# A minibinder against a Kitasatospora tautomerase

The target is a tautomerase enzyme from Kitasatospora.

Target sequence: MPMLDVHIPDGALRPEAEAALLDRITEILIRYEGFDPADPVTRSVSWLFLHRPAAVYVGGRIADAPRYKVVPSVPEGQLDVEKRAGVIADVTEAILDAENGAWPRDPARIWVFPTEIPEGHWGGYGQIRPLATILARLTDDDHDRARTLATERITASRTERHSLPGPTAQL

Starting binder sequence: MDQEVFNAKMRGLEALPTRSAEGFRALMAELLKLYDDMSPAQKRRFRAIYRRWYRYDKRREARRLGLPVAGRAR

All structures and outcomes described here are computed predictions, and none has been tested by experiment.

## The margins of the interface

The mutant Met28Asn/Glu61Ala is predicted to be advantageous and replaces the starting design as the parent, the design from which further mutants are made and against which they are judged. Neither Met28, in binder helix 2, nor Glu61, in helix 3, holds a steady contact with the target. Afterwards Asn28 grazes target Pro40, while Ala61 has no partner. The binder also shifts its position, and its Tyr54 gains a hydrogen bond to target Glu27. The benefit may come from this resettling, though it cannot be assigned to either change alone.

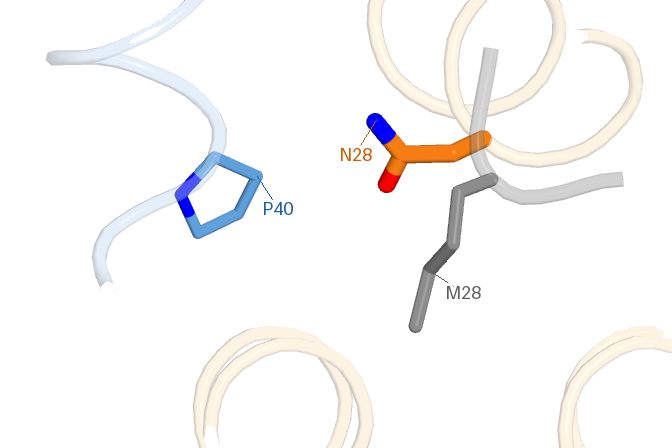
Met28Asn beside target Pro40, with the old side chain in gray, the new one in orange and the target in blue. Here and below, any dashes link polar atoms that lie close in one sampled model; only those that persist from model to model count as bonds in the text.

## Helix 3 and the target surface around Pro40

Tyr50Trp/Leu65Arg comes out behind the parent in the prediction. In binder helix 3, Tyr50 lies against target Ala38, Asp39, Pro40 and Arg43, where a loop runs into a helix, and Leu65 rests on target Glu16. The mutant cannot be placed reliably, so its contacts are unknown. Tryptophan may fit the tyrosine's site poorly despite being aromatic, but the loss of the leucine could also be responsible.

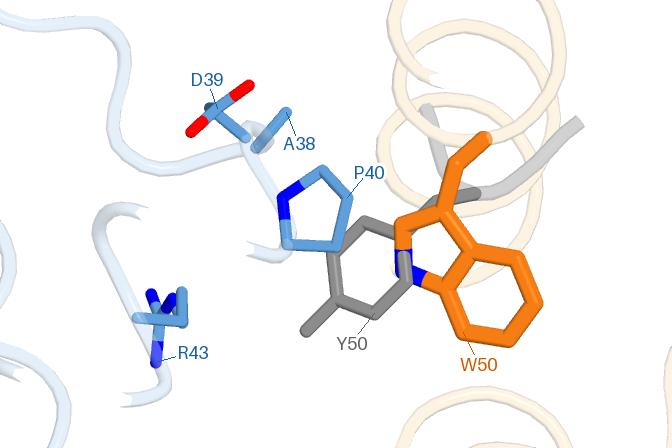
Tyr50Trp with target Ala38, Asp39, Pro40 and Arg43.

For Leu32Glu/Tyr54Val, predicted affinity is far lower. The parent's Leu32, in helix 2, covers target Pro40 and Val41. Its Tyr54 lies against target Pro37, Ala38 and Arg43 and forms hydrogen bonds to Glu27 and Arg43. No dependable complex emerges for the mutant. Either change could explain this: glutamate brings a charge to a nonpolar patch, and valine has neither the reach nor the hydroxyl of tyrosine.

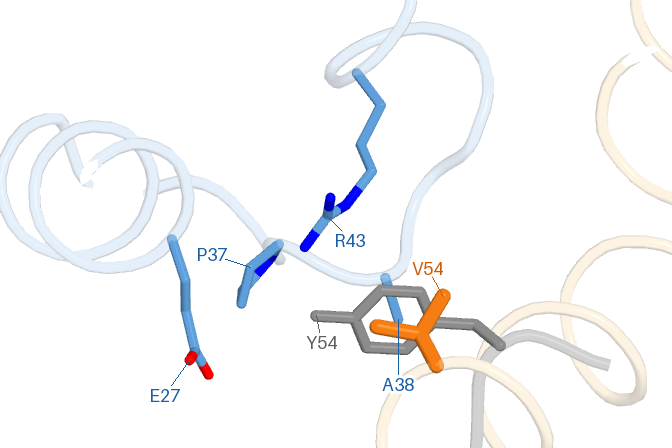
Tyr54Val with target Glu27, Pro37, Ala38 and Arg43.

Tyr50Leu/Lys58Asn gives a large predicted loss, and the binding arrangement becomes uncertain. Along with the ring at position 50, the binder gives up the salt bridges from Lys58, in helix 3, to Asp23 and Glu27 on a target helix. Asparagine is short and neutral, so it is probably a poor partner for this acidic patch, while leucine lacks the flat face of tyrosine.

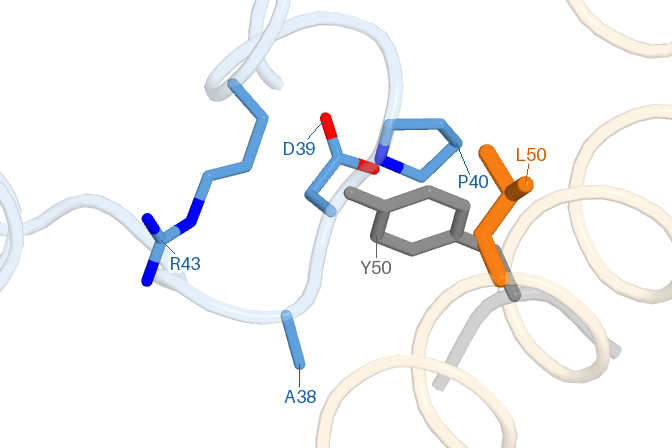
Tyr50Leu laid onto the parent's pose, with target Ala38, Asp39, Pro40 and Arg43.

Asp36Leu/Tyr54Met is predicted to be severely damaging. In the parent, binder Asp36 in helix 2 forms a salt bridge with target Arg137, which leucine cannot do. Methionine offers nonpolar bulk at position 54 but cannot reproduce the tyrosine's hydrogen bonding. These polar losses may be why the mutant has no well-defined position on the target.

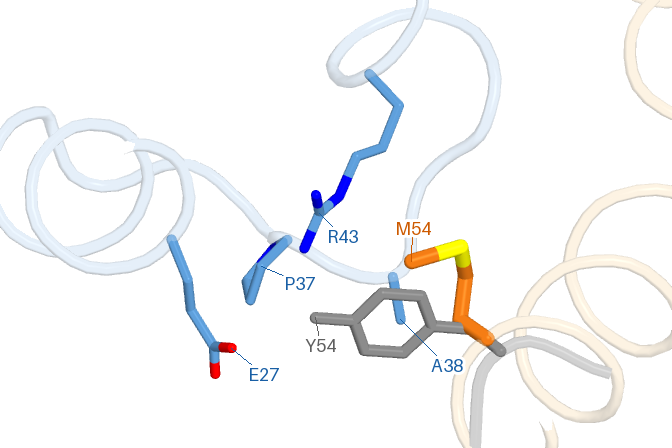
Tyr54Met superimposed on the parent's pose, with target Glu27, Pro37, Ala38 and Arg43.

Phe46Leu/Tyr50His falls far behind in the prediction. Binder Phe46 and Tyr50 sit a turn apart in helix 3, and both touch target Pro40. Aromatic rings often pack well against proline, so shrinking both side chains plausibly loosens the fit, although the modelled complex is too uncertain to show it.

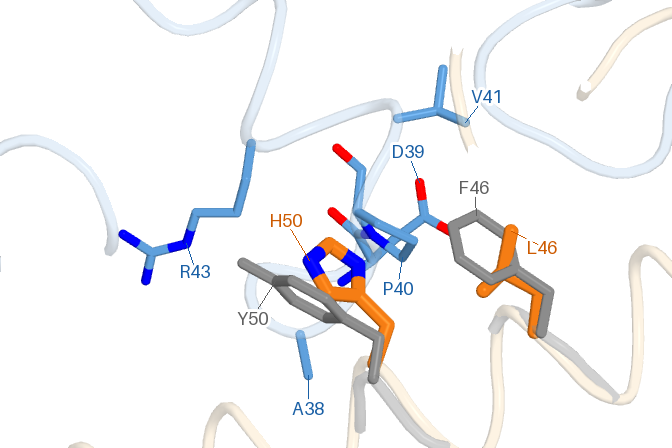
Phe46Leu/Tyr50His laid onto the parent's pose, with target Ala38, Asp39, Pro40, Val41 and Arg43.

With Arg51Met/Tyr54Glu, predicted affinity is much lower and no reliable placement is found. The parent's Arg51, in helix 3, forms a salt bridge with the target's own Asp36 and leans on target Ala38. Methionine removes that positive charge, and glutamate puts a negative one where the tyrosine meets target Glu27. Both changes seem ill suited to so acidic a surface.

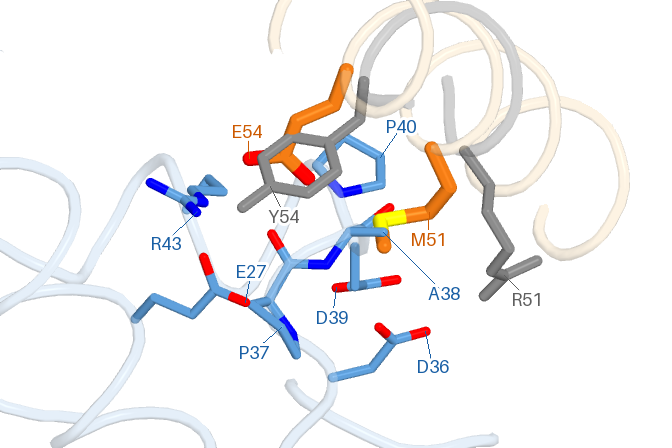
Arg51Met/Tyr54Glu laid onto the parent's pose, with target residues including Glu27, Asp36, Ala38 and Arg43.

Tyr50Arg/Leu65Asn brings a heavy predicted loss. It replaces the ring beside target Pro40 with a flexible, charged side chain, and the leucine on target Glu16 with a small polar one. The new contacts cannot be read with confidence. Tryptophan, leucine, histidine and arginine at binder position 50 all appear in losing mutants, which suggests a specific preference for tyrosine, although each comes with a second change.

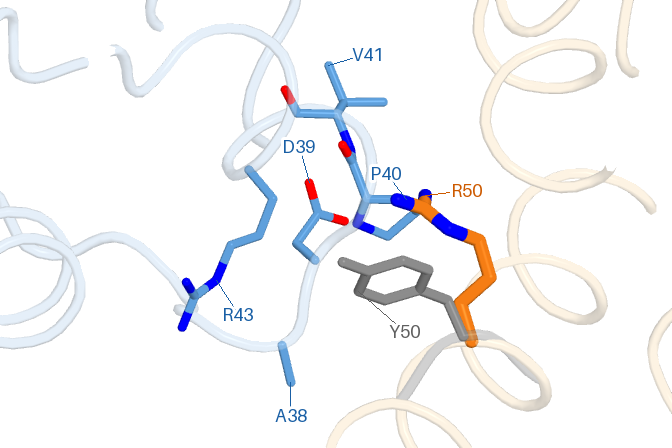
Tyr50Arg superimposed on the parent's pose, with target Ala38, Asp39, Pro40, Val41 and Arg43.

## Where helices 2 and 3 share the target surface

Leu32Ile/Arg55His comes out ahead in the prediction and becomes the parent. Binder Ile32 keeps the leucine's contacts with target Pro40 and Val41 and also reaches Ser44. In helix 3, Arg55 pairs with target Asp36 in the starting design but has no steady partner by this stage, and His55 only brushes target Ala38. A reasonable reading is that the nonpolar patch stays covered while a dispensable arginine is removed. Which change supplies the gain is unresolved.

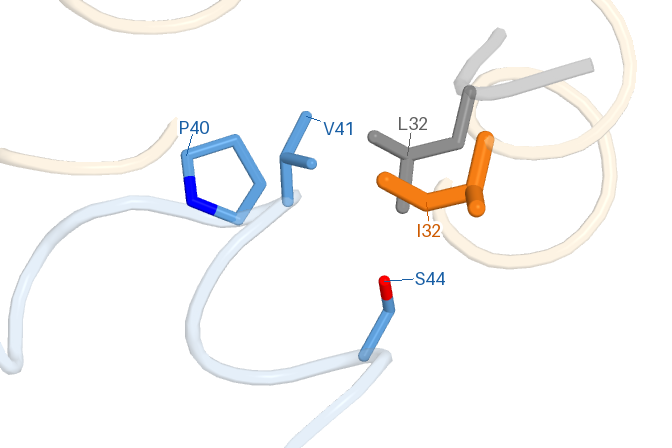
Leu32Ile with target Pro40, Val41 and Ser44.

Phe46Leu/Arg47Ala is predicted to be strongly damaging. Both of these helix 3 residues rest on target Pro40 in the parent, and Arg47 also makes a salt bridge to target Asp39 and a hydrogen bond to the backbone of target Thr139. An alanine side chain can make neither polar interaction. Together with the missing ring at position 46, this may explain why the mutant finds no convincing orientation.

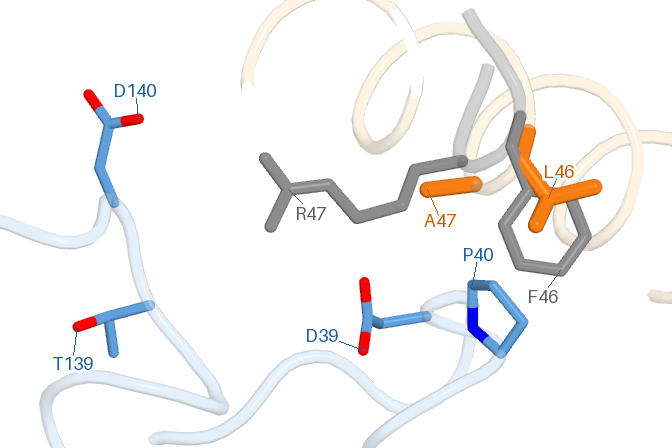
Phe46Leu/Arg47Ala laid onto the parent's pose, with target Asp39, Pro40, Thr139 and Asp140.

Arg47Val/Leu65Glu has far lower predicted affinity, and its placement is uncertain. Here binder Phe46 is retained, but valine cannot replace the arginine's links to target Asp39 and Thr139. Glutamate at position 65 may add repulsion from target Glu16, so the arginine need not account for the whole loss.

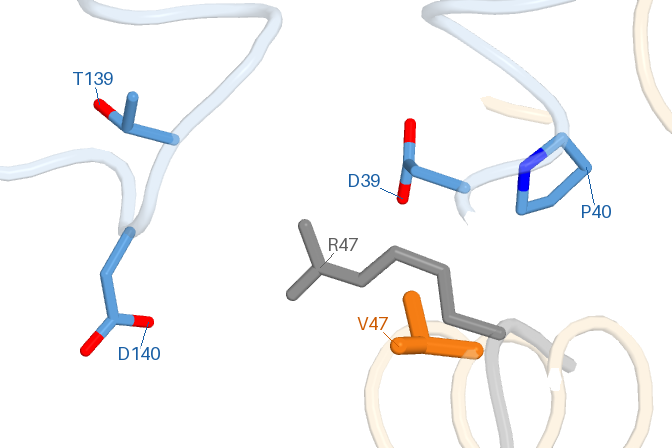
Arg47Val superimposed on the parent's pose, with target Asp39, Pro40, Thr139 and Asp140.

Phe46Ile/Arg51Thr produces a large predicted loss, with no trustworthy picture of the complex. The changes remove the ring on target Pro40 and the charge that pairs with target Asp36. Isoleucine and threonine also branch close to the backbone, a shape that helices tend to accommodate less well, so helix 3 itself may suffer.

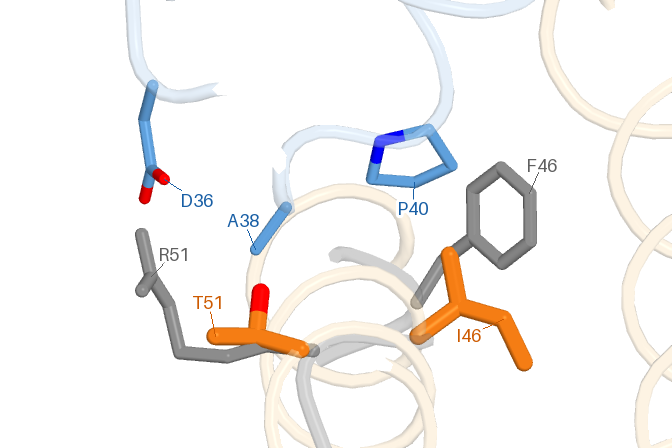
Phe46Ile/Arg51Thr with target Asp36, Ala38 and Pro40.

Pro17Ile/Ile32Leu yields a predicted gain and is carried forward as the parent. Position 17, in binder helix 1, has no steady target contact before or after. The restored Leu32 keeps target Pro40 and Val41 but lets go of Ser44, while binder Tyr54 trades packing against target Arg43 for packing against Glu27. These contacts do not clearly explain the gain. Replacing proline may steady the helix, but that change is not tested alone. Both leucine and isoleucine appear acceptable at position 32.

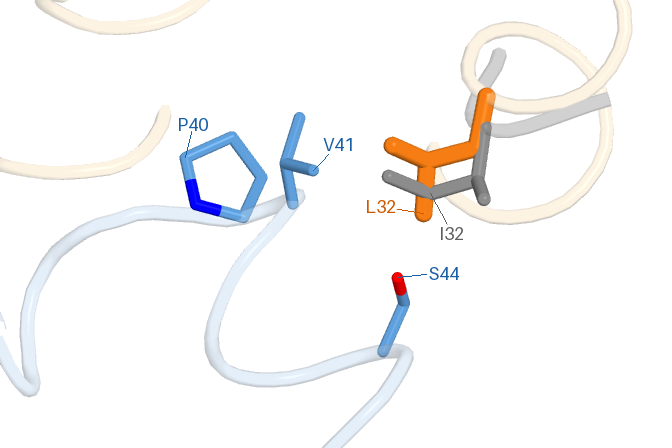
Ile32Leu with target Pro40, Val41 and Ser44.

## The charged rim and the binder's outer surface

Asp36Asn/Phe46Ser comes out far behind in the prediction. The binder loses its salt bridge to target Arg137 and the ring contact with target Pro40, and neither new residue finds a steady partner. Binder Asn28 and Leu31 now settle against Pro40, but Tyr50 no longer packs against target Arg43, nor Tyr54 against target Glu27. Asparagine is close to aspartate in size, so that lost contact probably depends on charge, though its share of the outcome is unknown.

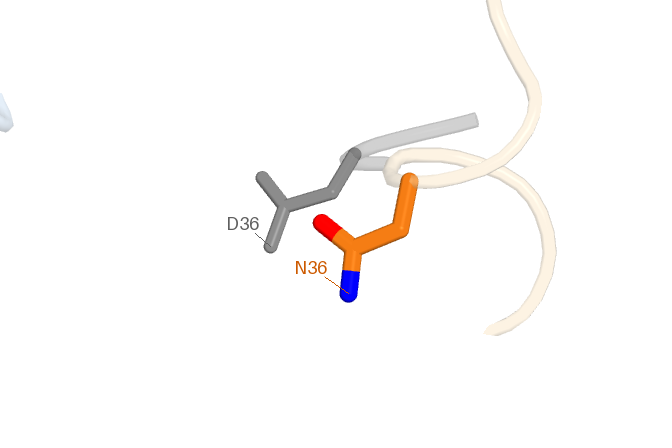
Asp36Asn with the old binder laid onto the new pose and no target residue near enough to be drawn.

For Glu4Ala/Arg25Met, predicted affinity is higher, and this mutant becomes the parent. Neither position 4 in binder helix 1 nor position 25 in helix 2 holds a steady target contact, before or after, so the contacts offer no explanation. Alanine and methionine both suit helices, and an effect on the binder's own fold is possible.

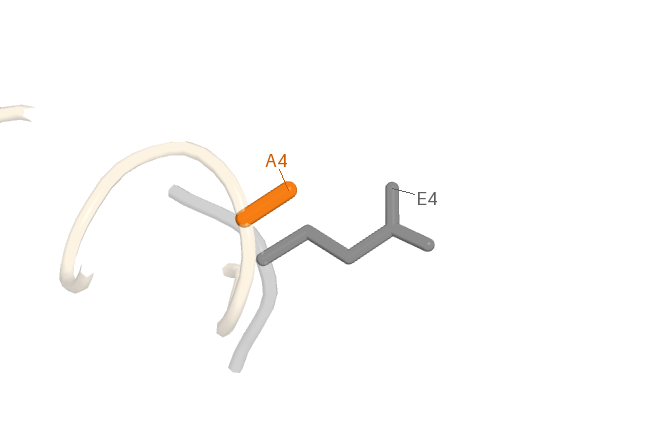
Glu4Ala, with no target residue close enough to be shown.

Asp36Ser/Ala73Leu is predicted to be highly damaging. Binder Ser36 loses the salt bridge to target Arg137. Leu73, in the binder's terminal loop, gains a contact with target Arg24 that alanine lacks, and a close approach of like charges between binder Lys58 and target Arg43 disappears. These apparent benefits do not rescue the mutant. Every mutant that replaces binder Asp36 fares badly, which points to the salt bridge without isolating it.

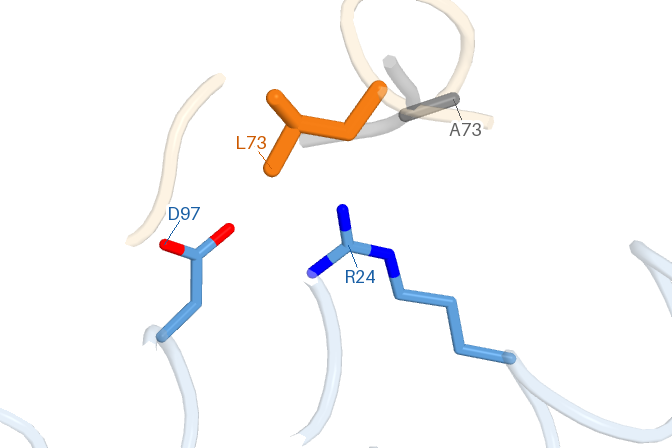
Ala73Leu with target Arg24 and Asp97.

Lys43Arg/Arg72Gln is predicted to be tolerated, coming out about level, and the parent is kept. Binder Lys43, in helix 3, has no steady contact in the parent, whereas arginine there forms salt bridges with target Asp140 and Asp141. Loop position 72 has no steady partner with either side chain. New salt bridges need not bring a net gain, perhaps because pairing charges costs them hydration and freedom of movement.

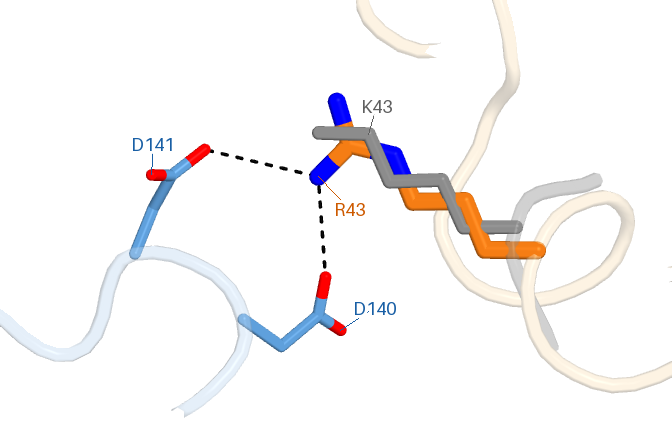
Binder Lys43Arg with target Asp140 and Asp141.

## The interface as a whole

The best design is the parent that results from Glu4Ala/Arg25Met. It differs from the start by Glu4Ala/Pro17Ile/Arg25Met/Met28Asn/Arg55His/Glu61Ala, with position 32 back at leucine. It comes out far ahead of the starting design in the prediction, and its interface is modelled with confidence.

Final binder sequence: MDQAVFNAKMRGLEALITRSAEGFMALNAELLKLYDDMSPAQKRRFRAIYRRWYHYDKRRAARRLGLPVAGRAR

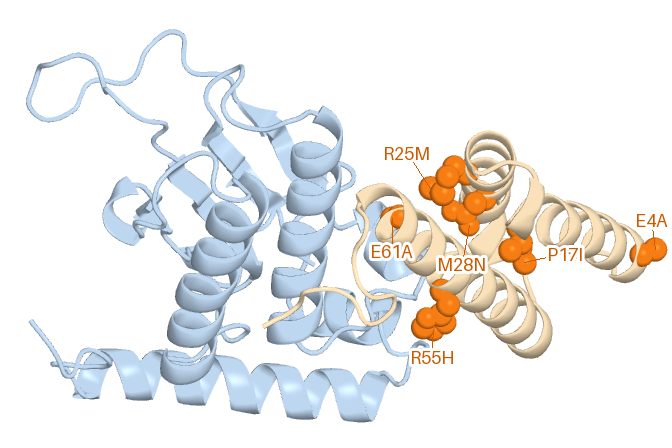
The final complex, with the target in pale blue, the binder in pale orange and the side chains that differ from the start as orange spheres.

The predictions favor a binder that covers target Pro40 and Val41, and the loop before them, with nonpolar and aromatic side chains. Helix 2 supplies leucine or isoleucine at position 32, along with Tyr35, which rests on target Val41 and is never varied. Helix 3 supplies Phe46 and Tyr50 on target Pro40, and Tyr54, which lies on target Pro37 and Ala38 and hydrogen bonds to Glu27. Farther along, binder Leu65 rests on target Glu16.

Around this center, the predictions favor complementary charges: binder Asp36 for target Arg137, binder Arg47 for target Asp39 and Asp140, binder Arg51 for target Asp36, and binder Lys58 for target Asp23 and Glu27. They disfavor mutants that replace the central aromatic residues, neutralize these charges, or put glutamate against the nonpolar patch or beside the target's acids. Because the changes come in pairs, each single preference remains an inference. The changes that persist all lie outside the main contacts, so the favored course is to preserve those contacts and refine the binder around them.